# Mutating an antibody Fv against a DUF3805 protein

The target was a DUF3805 domain-containing protein from a Gammaproteobacteria bacterium.

Target sequence: MKTFESNTWSINLPDDWDEEHDDEGVTLFNPHGSGALEISAVERDEVVDDGFLEFMAAEHLEAGAEPSEVEFGDFEGLEFGYGGDDDNYWREWYLRADNLMLYITYHCPLADEGGEDDEVDAILETLTLL

Starting Fv, with heavy (HC) and light (LC) chains each numbered sequentially: VH: QVQLQHSGGGLEQPGGSLRISCAASGFIYGPYSSSWVRQAPGKGLQWVSTISTLTGDEHYADSVRGRFTVSRDTSKNMVYLQMNSLRVEDTALYYCVKSRPRITFWGQGTLVTVSS VL: DIQMTQSPATLSVSPGETVTLSCRASQSISKNLAWYRHKAGQAPMILVSGASTRASGAPARFSGSGYGTEFTLTITSLQSEDFAVYYCLQYLKSPRTFGQGTKVEVK

Structure prediction before any mutation:
């Protein structure tokens, strides 16, 4: 396991996972795997509450999606999972700790659905507020 | 099946304004960032603008900053490009692009012509 | 802005050949490089992202490599649909910028 640190949060990765920054955020992935985990952060002037998470997830909630309530390390919030007409399997998270919200996505080809889920969950359980 | 349908476009005079739009279908929800890419006659591709999925932050090529505005309506799966203070060099085929790190979808493009 | 320079400008080749296209960045872009194929009358198609990761739906004959400022796209056993213009794109820093393109045409 190795640690990836941002200014406000950190996460542990298997040694064979890699990272890529771009103008949208950070992408974490196994080069020999099938999917990608993408993390973006929003830092607020006030504590992020469940109302703010629901506001950010409004598109899903208004469409009738039923989230799971989850905890991952120092963070807690909402998870949505779905297979799309785009032939991808998606998991999305809206997580909070203090004044920080993390928006996290995982996607892979729909044919590979579930193959990396346990590893992704183990990785997310190491999320730490800095 | 994912499809990006363009609307708007056409002829305008220099200094004028035009709004082009892109409707997405086949996406369950909108995890994709939305961008506009253009190709002027006889030229290569140019990335024009992007609106970030999470923050709604807007990014622009230097040549259009201050004149063009990208926006979206996520409830309707629509992306817009408002083009003000048009110049002849803005004449191009404009593509709507939806993307994530390993997947990208492109619309068919809509033509914008700016001439006097 | 980061300048992307492609070479050659034009490449004349026969079907079935293997070709290599080059792309150079004016400053390091790490591995934040994508390759596109653009056939006349069609929307561009992404082939590679992350310098070497083949995009979903891209044929196996396409492979990319490179890091920093120097990148290549290799096409083995060219097919008829591969006679097109190819673009590299950096996406490390805004604004994203394309190279000027390499036209691959039939000899």
């Amino acid at each position: 396991m190795k640690t990836f640190e941002s200014n406000t949060w950190s996460i542990n990765l298997p040694d064979d996972w890699d990272e890529e920054h771009d103008d949208e955020g950070v992408t974490l992935f196994n080069p020999h795997g099938s999917g990608a985990l993408e993390i973006s952060a929003v830092e607020r002037d006030e504590v992020v509450d469940d109302g703010f998470l629901e506001f950010m997830a409004a598109e899903h909630l208004e469409a009738g999606a039923e989230p799971s309530e989850v905890e991952f390390g120092d963070f807690e919030g909402l998870e949505f999972g779905y297979g799309g007409d785009d032939d991808n399997y998606w998991r999305e998270w809206y997580l909070r700790a203090d004044n920080l919200m993390l928006y996290i996505t995982y996607h892979c080809p729909l044919a590979d659905e579930g193959g990396e889920d346990d590893e992704v969950d183990a990785i997310l359980e190491t999320l730490t507020l800095l | 099946q994912v499809q990006l349908q363009h609307s708007g476009g056409g002829l305008e005079q220099p200094g004028g304004s035009l709004r082009i739009s892109c409707a997405a279908s086949g996406f369950i929800y909108g995890p994709y960032s939305s961008s506009w890419v253009r190709q002027a006659p006889g030229k290569g591709l140019q990335w024009v603008s992007t609106i970030s999925t999470l923050t709604g932050d807007e990014h622009y090529a230097d040549s259009v900053r201050g004149r063009f505005t990208v926006s979206r309506d996520t409830s309707k799966n629509m992306v817009y490009l408002q083009m003000n203070s048009l110049r002849v060099e803005d004449t191009a085929l404009y593509y709507c692009v939806k993307s994530r790190p390993r997947i990208t979808f492109w619309g068919q493009g809509t033509l914008v012509t700016v001439s006097s | 802005d980061i300048q992307m320079t492609q070479s050659p400008a034009t490449l004349s080749v026969s079907p079935g050949e293997t070709v290599t296209l080059s792309c150079r960045a004016s400053q390091s872009i790490s591995k934040n490089l994508a390759w596109y194929r653009h056939k006349a009358g069609q929307a561009p198609m992404i082939l590679v992202s992350g310098a070497s990761t083949r995009a979903s739906g891209a044929p196996a004959r396409f492979s990319g490599s490179g890091y920093g400022t120097e990148f290549t796209l290799t096409i083995t056993s060219l097919q008829s649909e591969d006679f097109a213009v190819y673009y590299c794109l950096q996406y490390l820093k805004s604004p994203r910028t394309f190279g000027q393109g390499t036209k691959v045409e039939v000899k």

All structures and effects on binding here were computed, and none has been tested experimentally.

## The edges of the interface

The first step combined HC G30S and R102M. G30 had only grazed target E59, and R102 had brushed target F29 and H107. Predicted binding was weaker, so the starting Fv remained the template, the design on which the next mutations were made. The variant could not be placed reliably, leaving the cause unclear.

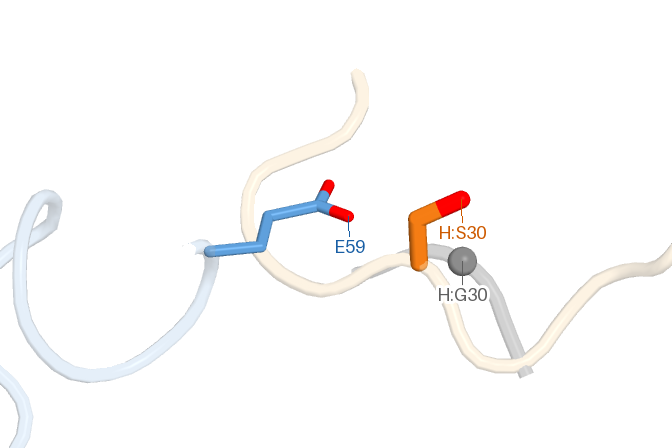
HC G30S near target E59, with the old side chain gray, the new one orange and target residues blue. Throughout, dashed lines are the polar contacts of just the one model drawn; the description keeps to bonds found in a majority of the models.

LC K31Y replaced a CDR-L1 lysine that formed a salt bridge with target D18 and rested against E20. It ranked worse and was dropped. No dependable pose emerged, but losing a positive charge beside two carboxylates was a plausible cost.

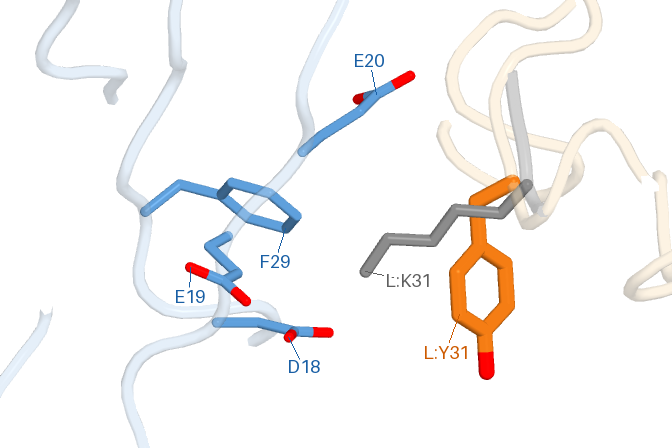
LC K31Y with target D18, E19, E20 and F29.

HC F105N changed a framework phenylalanine lying against target D86. Predicted affinity decreased, and F105 stayed. The binding geometry was uncertain, though the smaller asparagine probably could not cover the same surface as the ring.

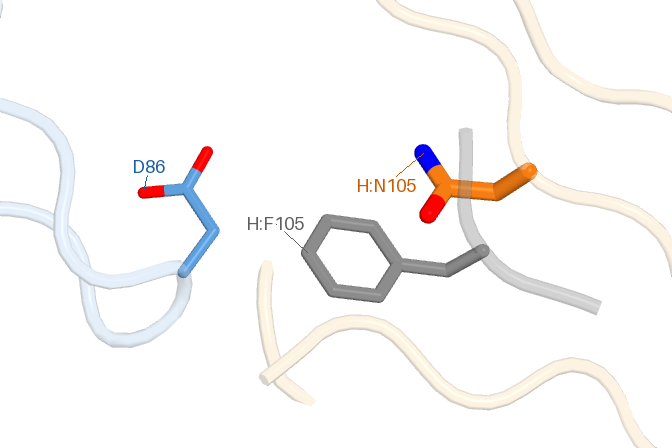
HC F105N beside target D86.

## CDR-H1, CDR-H3 and the target's aromatic surface

Next came HC P31L with HC R102Q. The proline had contacted target W90, while the arginine only skimmed target F29 and H107. The pair was predicted to improve binding and entered the template. L31 nestled against target Y94 and Y103, and its backbone hydrogen-bonded to Y103, whereas Q102 found no lasting partner. Leucine offers a larger hydrophobic surface and a freer backbone than proline, which may have helped, although neither mutation was tested alone.

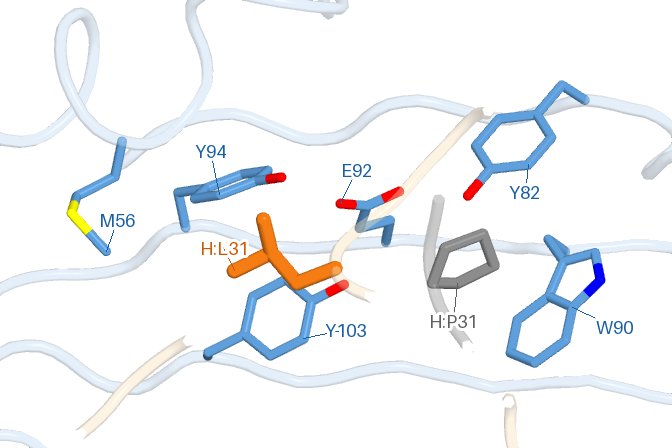
HC P31L among target W90, Y94 and Y103.

HC Y29L and R100G followed. Y29 had leaned on target H60 and Y82, while R100 hydrogen-bonded to target Y82, lay against W90 and formed a salt bridge with E92. Predicted binding was far weaker, and both were discarded. There was no trustworthy pose to inspect. Glycine could supply neither arginine's charge nor its reach, but losing the tyrosine ring may also have mattered.

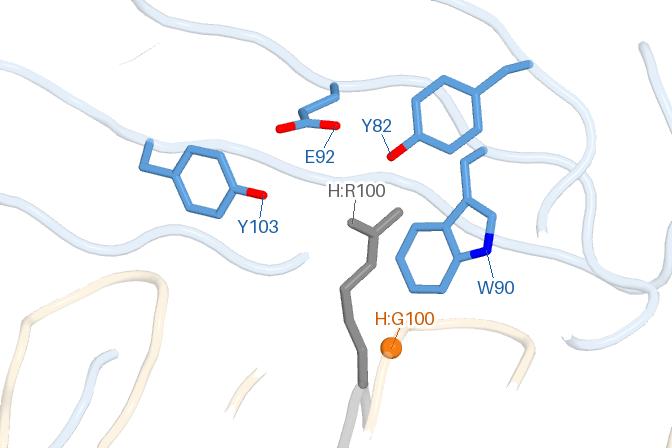
HC R100G with target Y82, W90, E92 and Y103.

Another step paired HC I28Y with LC L92R. Both old residues had marginal contacts, I28 with target E59 and D85, and L92 with target D22. The variant ranked worse and was set aside. The Fv shifted, leaving Y28 without a stable partner and R92 just brushing target E20, H21 and D22, although LC S30 gained a hydrogen bond to E20. Simply putting a positive charge near these acids was apparently not enough.

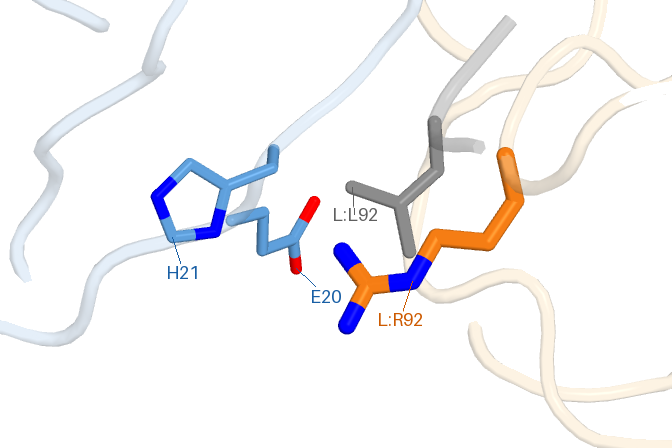
LC L92R near target E20 and H21.

HC Y29K, which removed the ring beside target H60 and Y82, came with LC A55N, at a CDR-L2 position lacking any consistent contact. Predicted affinity decreased sharply, so the template stood. The complex could not be modeled with confidence. Both pairs that replaced Y29 had fared badly, suggesting that its ring was useful without isolating its contribution.

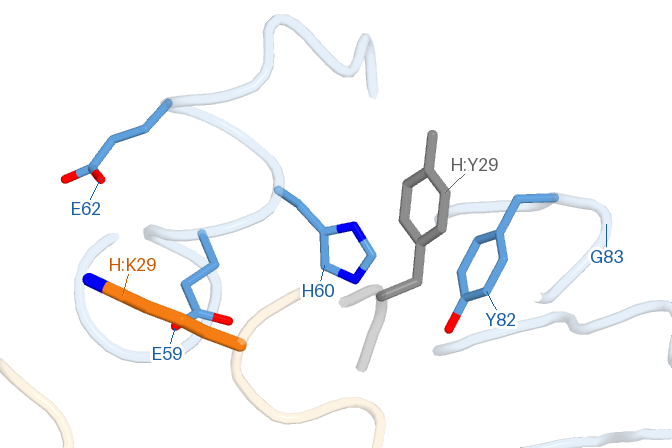
HC Y29K with target E59, H60 and Y82.

HC L31F was then combined with the reversion HC Q102R. L31 had touched target Y94 and Y103, while Q102 had no regular partner. Predicted binding was essentially unchanged, and neither was adopted. F31 preserved leucine's contacts and added target M56, while R102 met target F29 and A36. Elsewhere, HC F27, HC I103 and LC K31 gained contacts with target D85, H107 and E19, respectively. The structure did not explain why these additions brought no benefit.

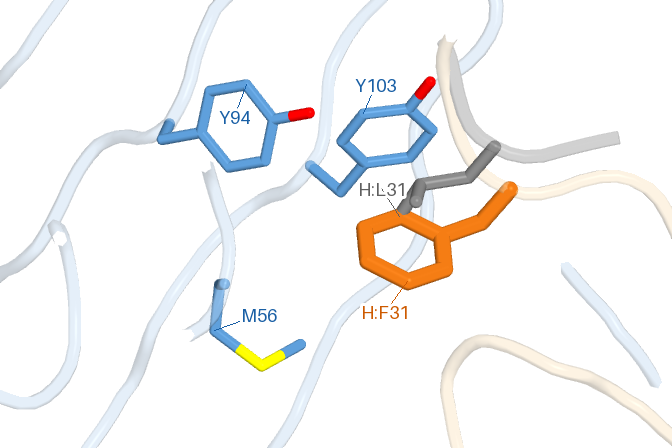
HC L31F among target M56, Y94 and Y103.

## CDR-H2 and the light-chain loops

HC L54M altered a CDR-H2 leucine seated against the target's strand residues S40, V42 and Y103. It was predicted to impair binding, so leucine remained. M54 kept V42 and Y103 and traded S40 for A41 and M101, while HC Q102 reached target H107. The contacts offered no clear explanation, though ordering a more flexible methionine may have carried a cost.

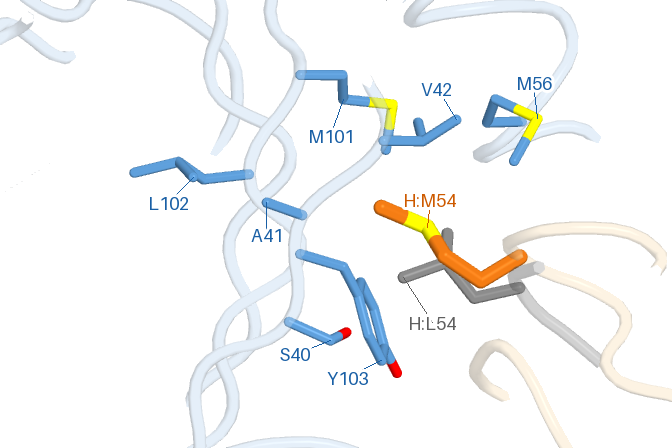
HC L54M with target S40, A41, V42, M101 and Y103.

LC N32S shortened a CDR-L1 residue that had no persistent contact in this template. Predicted affinity increased, and the mutation was kept. S32 hydrogen-bonded to the backbone of target H21, as asparagine had in the starting Fv. LC Y91 also gained a backbone-to-backbone hydrogen bond with target D23, and LC R96 settled against D23. The smaller side chain probably let the light chain sit more snugly along this acidic stretch.

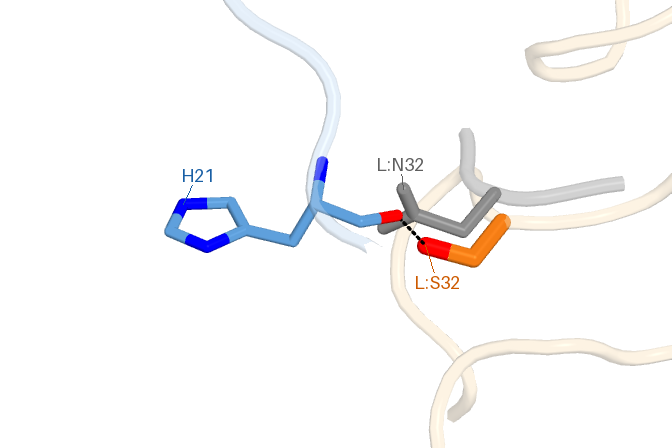
LC N32S beside target H21.

LC L92E replaced a CDR-L3 leucine that now rested on target H21. The variant ranked far worse and was abandoned. E92 made only glancing contact with target H21 and D23. It likely gave up hydrophobic packing while bringing a negative charge into an already acidic neighborhood.

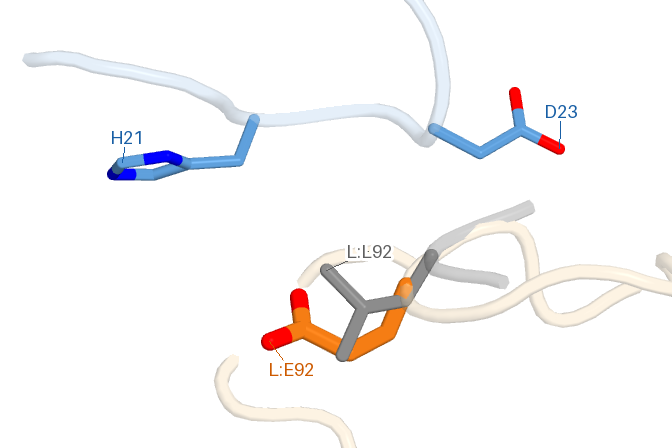
LC L92E near target H21 and D23.

HC L31F returned, this time with HC L54F. L31 had packed against target Y103 and hydrogen-bonded to it through the backbone, while L54 touched target S40, A41, V42 and Y103. Predicted binding was much weaker, and both leucines stayed. Both rings contacted Y103, F54 exchanged target A41 for M56 and M101, and HC Y29 lost its contact with target E59. F31 lacked the backbone hydrogen bond. Since F31 had been tolerated earlier, F54 or crowding between the two rings was the likelier problem.

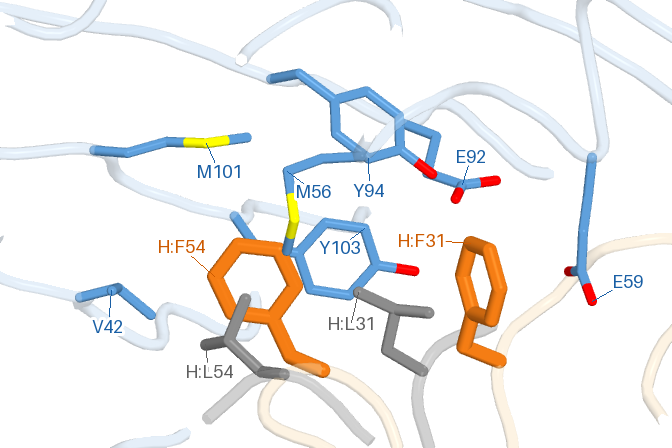
HC L31F and L54F around target V42, M56, Y94, M101 and Y103.

LC Y91K changed a CDR-L3 tyrosine that hydrogen-bonded to target E20, lay against E20 and D22, and shared a backbone hydrogen bond with D23. Predicted binding was stronger, and lysine joined the template. K91 retained the backbone bond and formed a salt bridge with target D22. HC S99 and P101 also picked up target E24, and HC Q102 picked up T27. A well-placed positive charge seemed to suit this acidic segment better than the ring.

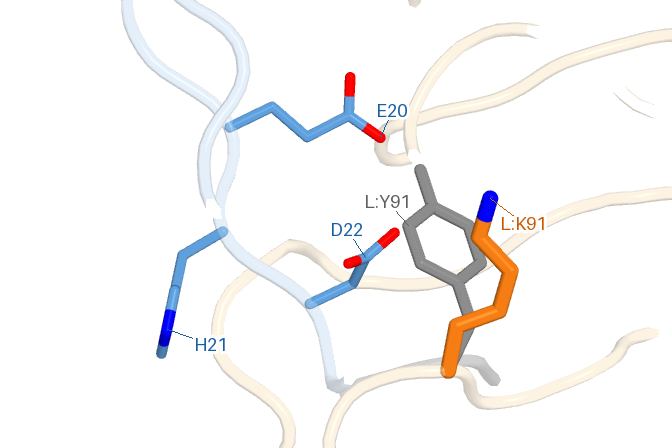
LC Y91K with target E20, H21 and D22.

## In and around CDR-H1 and CDR-H3

HC I28N and G30D changed two lightly engaged positions, with I28 near target E59 and G30 near target H60, E92 and Y103. The pair was predicted to impair binding severely and was rejected. In the shifted pose, N28 only brushed target D85, and D30 target E59. HC L31 lost its packing with target Y94 and its hydrogen bond to Y103, while HC L54 lost target A41. Repulsion from nearby glutamates, or the loss of glycine's small size and flexibility, may have displaced the loop.

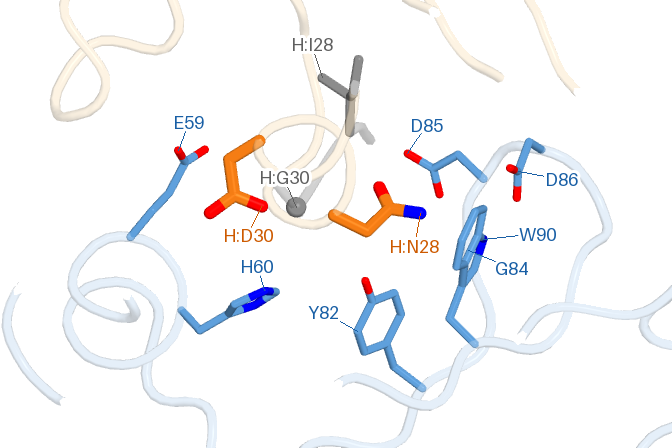
HC I28N and G30D near target E59, H60, Y82 and D85.

The next step introduced HC Y32W and Q102W. Y32 had no sustained contact, whereas Q102 touched target T27, E38 and H107, with a backbone hydrogen bond to E38. The variant ranked better, and both mutations were carried forward. W102 lay across target T27, F29 and A36 and hydrogen-bonded to E20, while W32 had no firm partner. HC Y29 gained target A63, but HC S99 and P101 lost E24, and LC K91 lost its salt bridge. The contacts pointed toward W102, whose indole combines a broad surface with a hydrogen-bond donor, but a contribution from W32 could not be excluded.

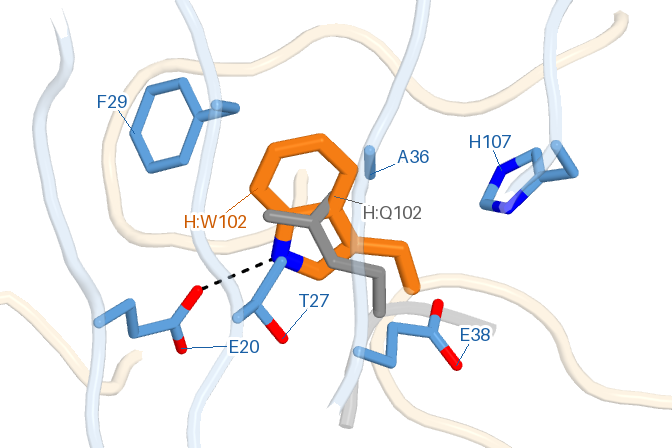
HC Q102W among target E20, T27, F29, A36, E38 and H107.

HC L31I was tried with LC G50L. L31 had its contacts with target Y94 and Y103, including the backbone hydrogen bond, and G50 in CDR-L2 just reached target E20. Predicted affinity decreased greatly, and neither was retained. With no reliable pose, the cause remained open: beta-branched isoleucine might have distorted CDR-H1, or leucine might not have fitted in glycine's place.

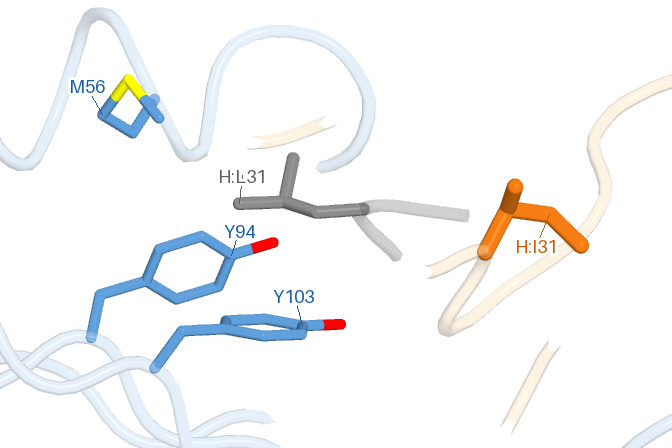
HC L31I with target M56, Y94 and Y103.

HC P101S replaced a CDR-H3 proline sitting against target E38. It was predicted to improve binding and was accepted. S101 maintained that packing, hydrogen-bonded to E38 through its backbone and added a hydrogen bond to target H107. HC R100 gained a hydrogen bond to target Y82 and packing with Y103, while HC T55 lost target V42. Serine provides a backbone NH and a hydroxyl, both absent from proline, which probably suited this polar spot.

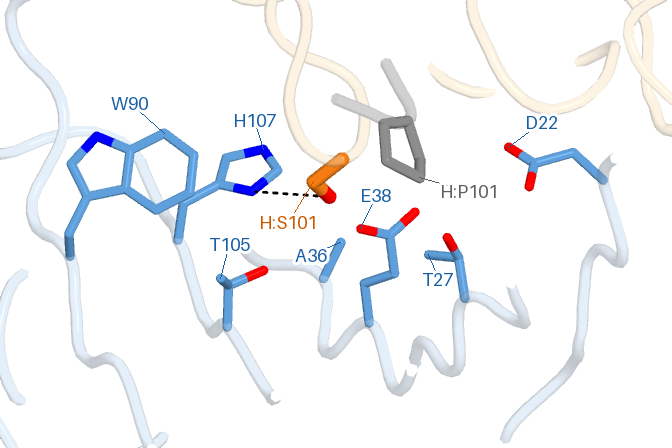
HC P101S with target E38, W90, T105 and H107.

## The resulting Fv and the target's preferences

The best design carried HC P31L, Y32W, P101S and R102W, plus LC N32S and Y91K. It ranked far better than the starting Fv, with a confidently predicted interface in which HC W32 touched target W90 and LC K91 again formed its salt bridge with target D22.

Final Fv: VH: QVQLQHSGGGLEQPGGSLRISCAASGFIYGLWSSSWVRQAPGKGLQWVSTISTLTGDEHYADSVRGRFTVSRDTSKNMVYLQMNSLRVEDTALYYCVKSRSWITFWGQGTLVTVSS VL: DIQMTQSPATLSVSPGETVTLSCRASQSISKSLAWYRHKAGQAPMILVSGASTRASGAPARFSGSGYGTEFTLTITSLQSEDFAVYYCLQKLKSPRTFGQGTKVEVK

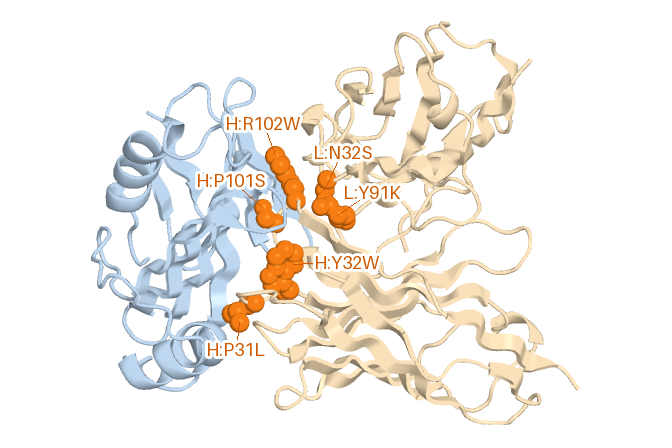
The final complex, with the target pale blue, the Fv pale orange and side chains that differ from the start as orange spheres.

On the heavy chain, the predictions favored leucines at 31 and 54 around target Y103, tyrosine at 29 against the helix bearing target H60 and A63, and phenylalanine at 105 beside target D86. In CDR-H3, they favored arginine at 100 to pair with target E92 among aromatic residues, a small hydrogen-bonding residue at 101 for target E38 and H107, and tryptophan at 102 over target T27, F29 and A36. Support for HC 29, 31, 32, 100 and 102 came only from paired mutations.

On the light chain, they favored lysines at 31 and 91 facing the acidic stretch from target D18 to E24, with serine at 32 and leucine at 92 meeting target H21. LC R96, never mutated, added modeled salt bridges to target D23 and E24.

The predictions argued against adding acids near the target's carboxylates, removing the large side chains of HC Y29 and R100, or placing phenylalanines at both HC 31 and 54. Extra contacts alone did not ensure stronger predicted binding.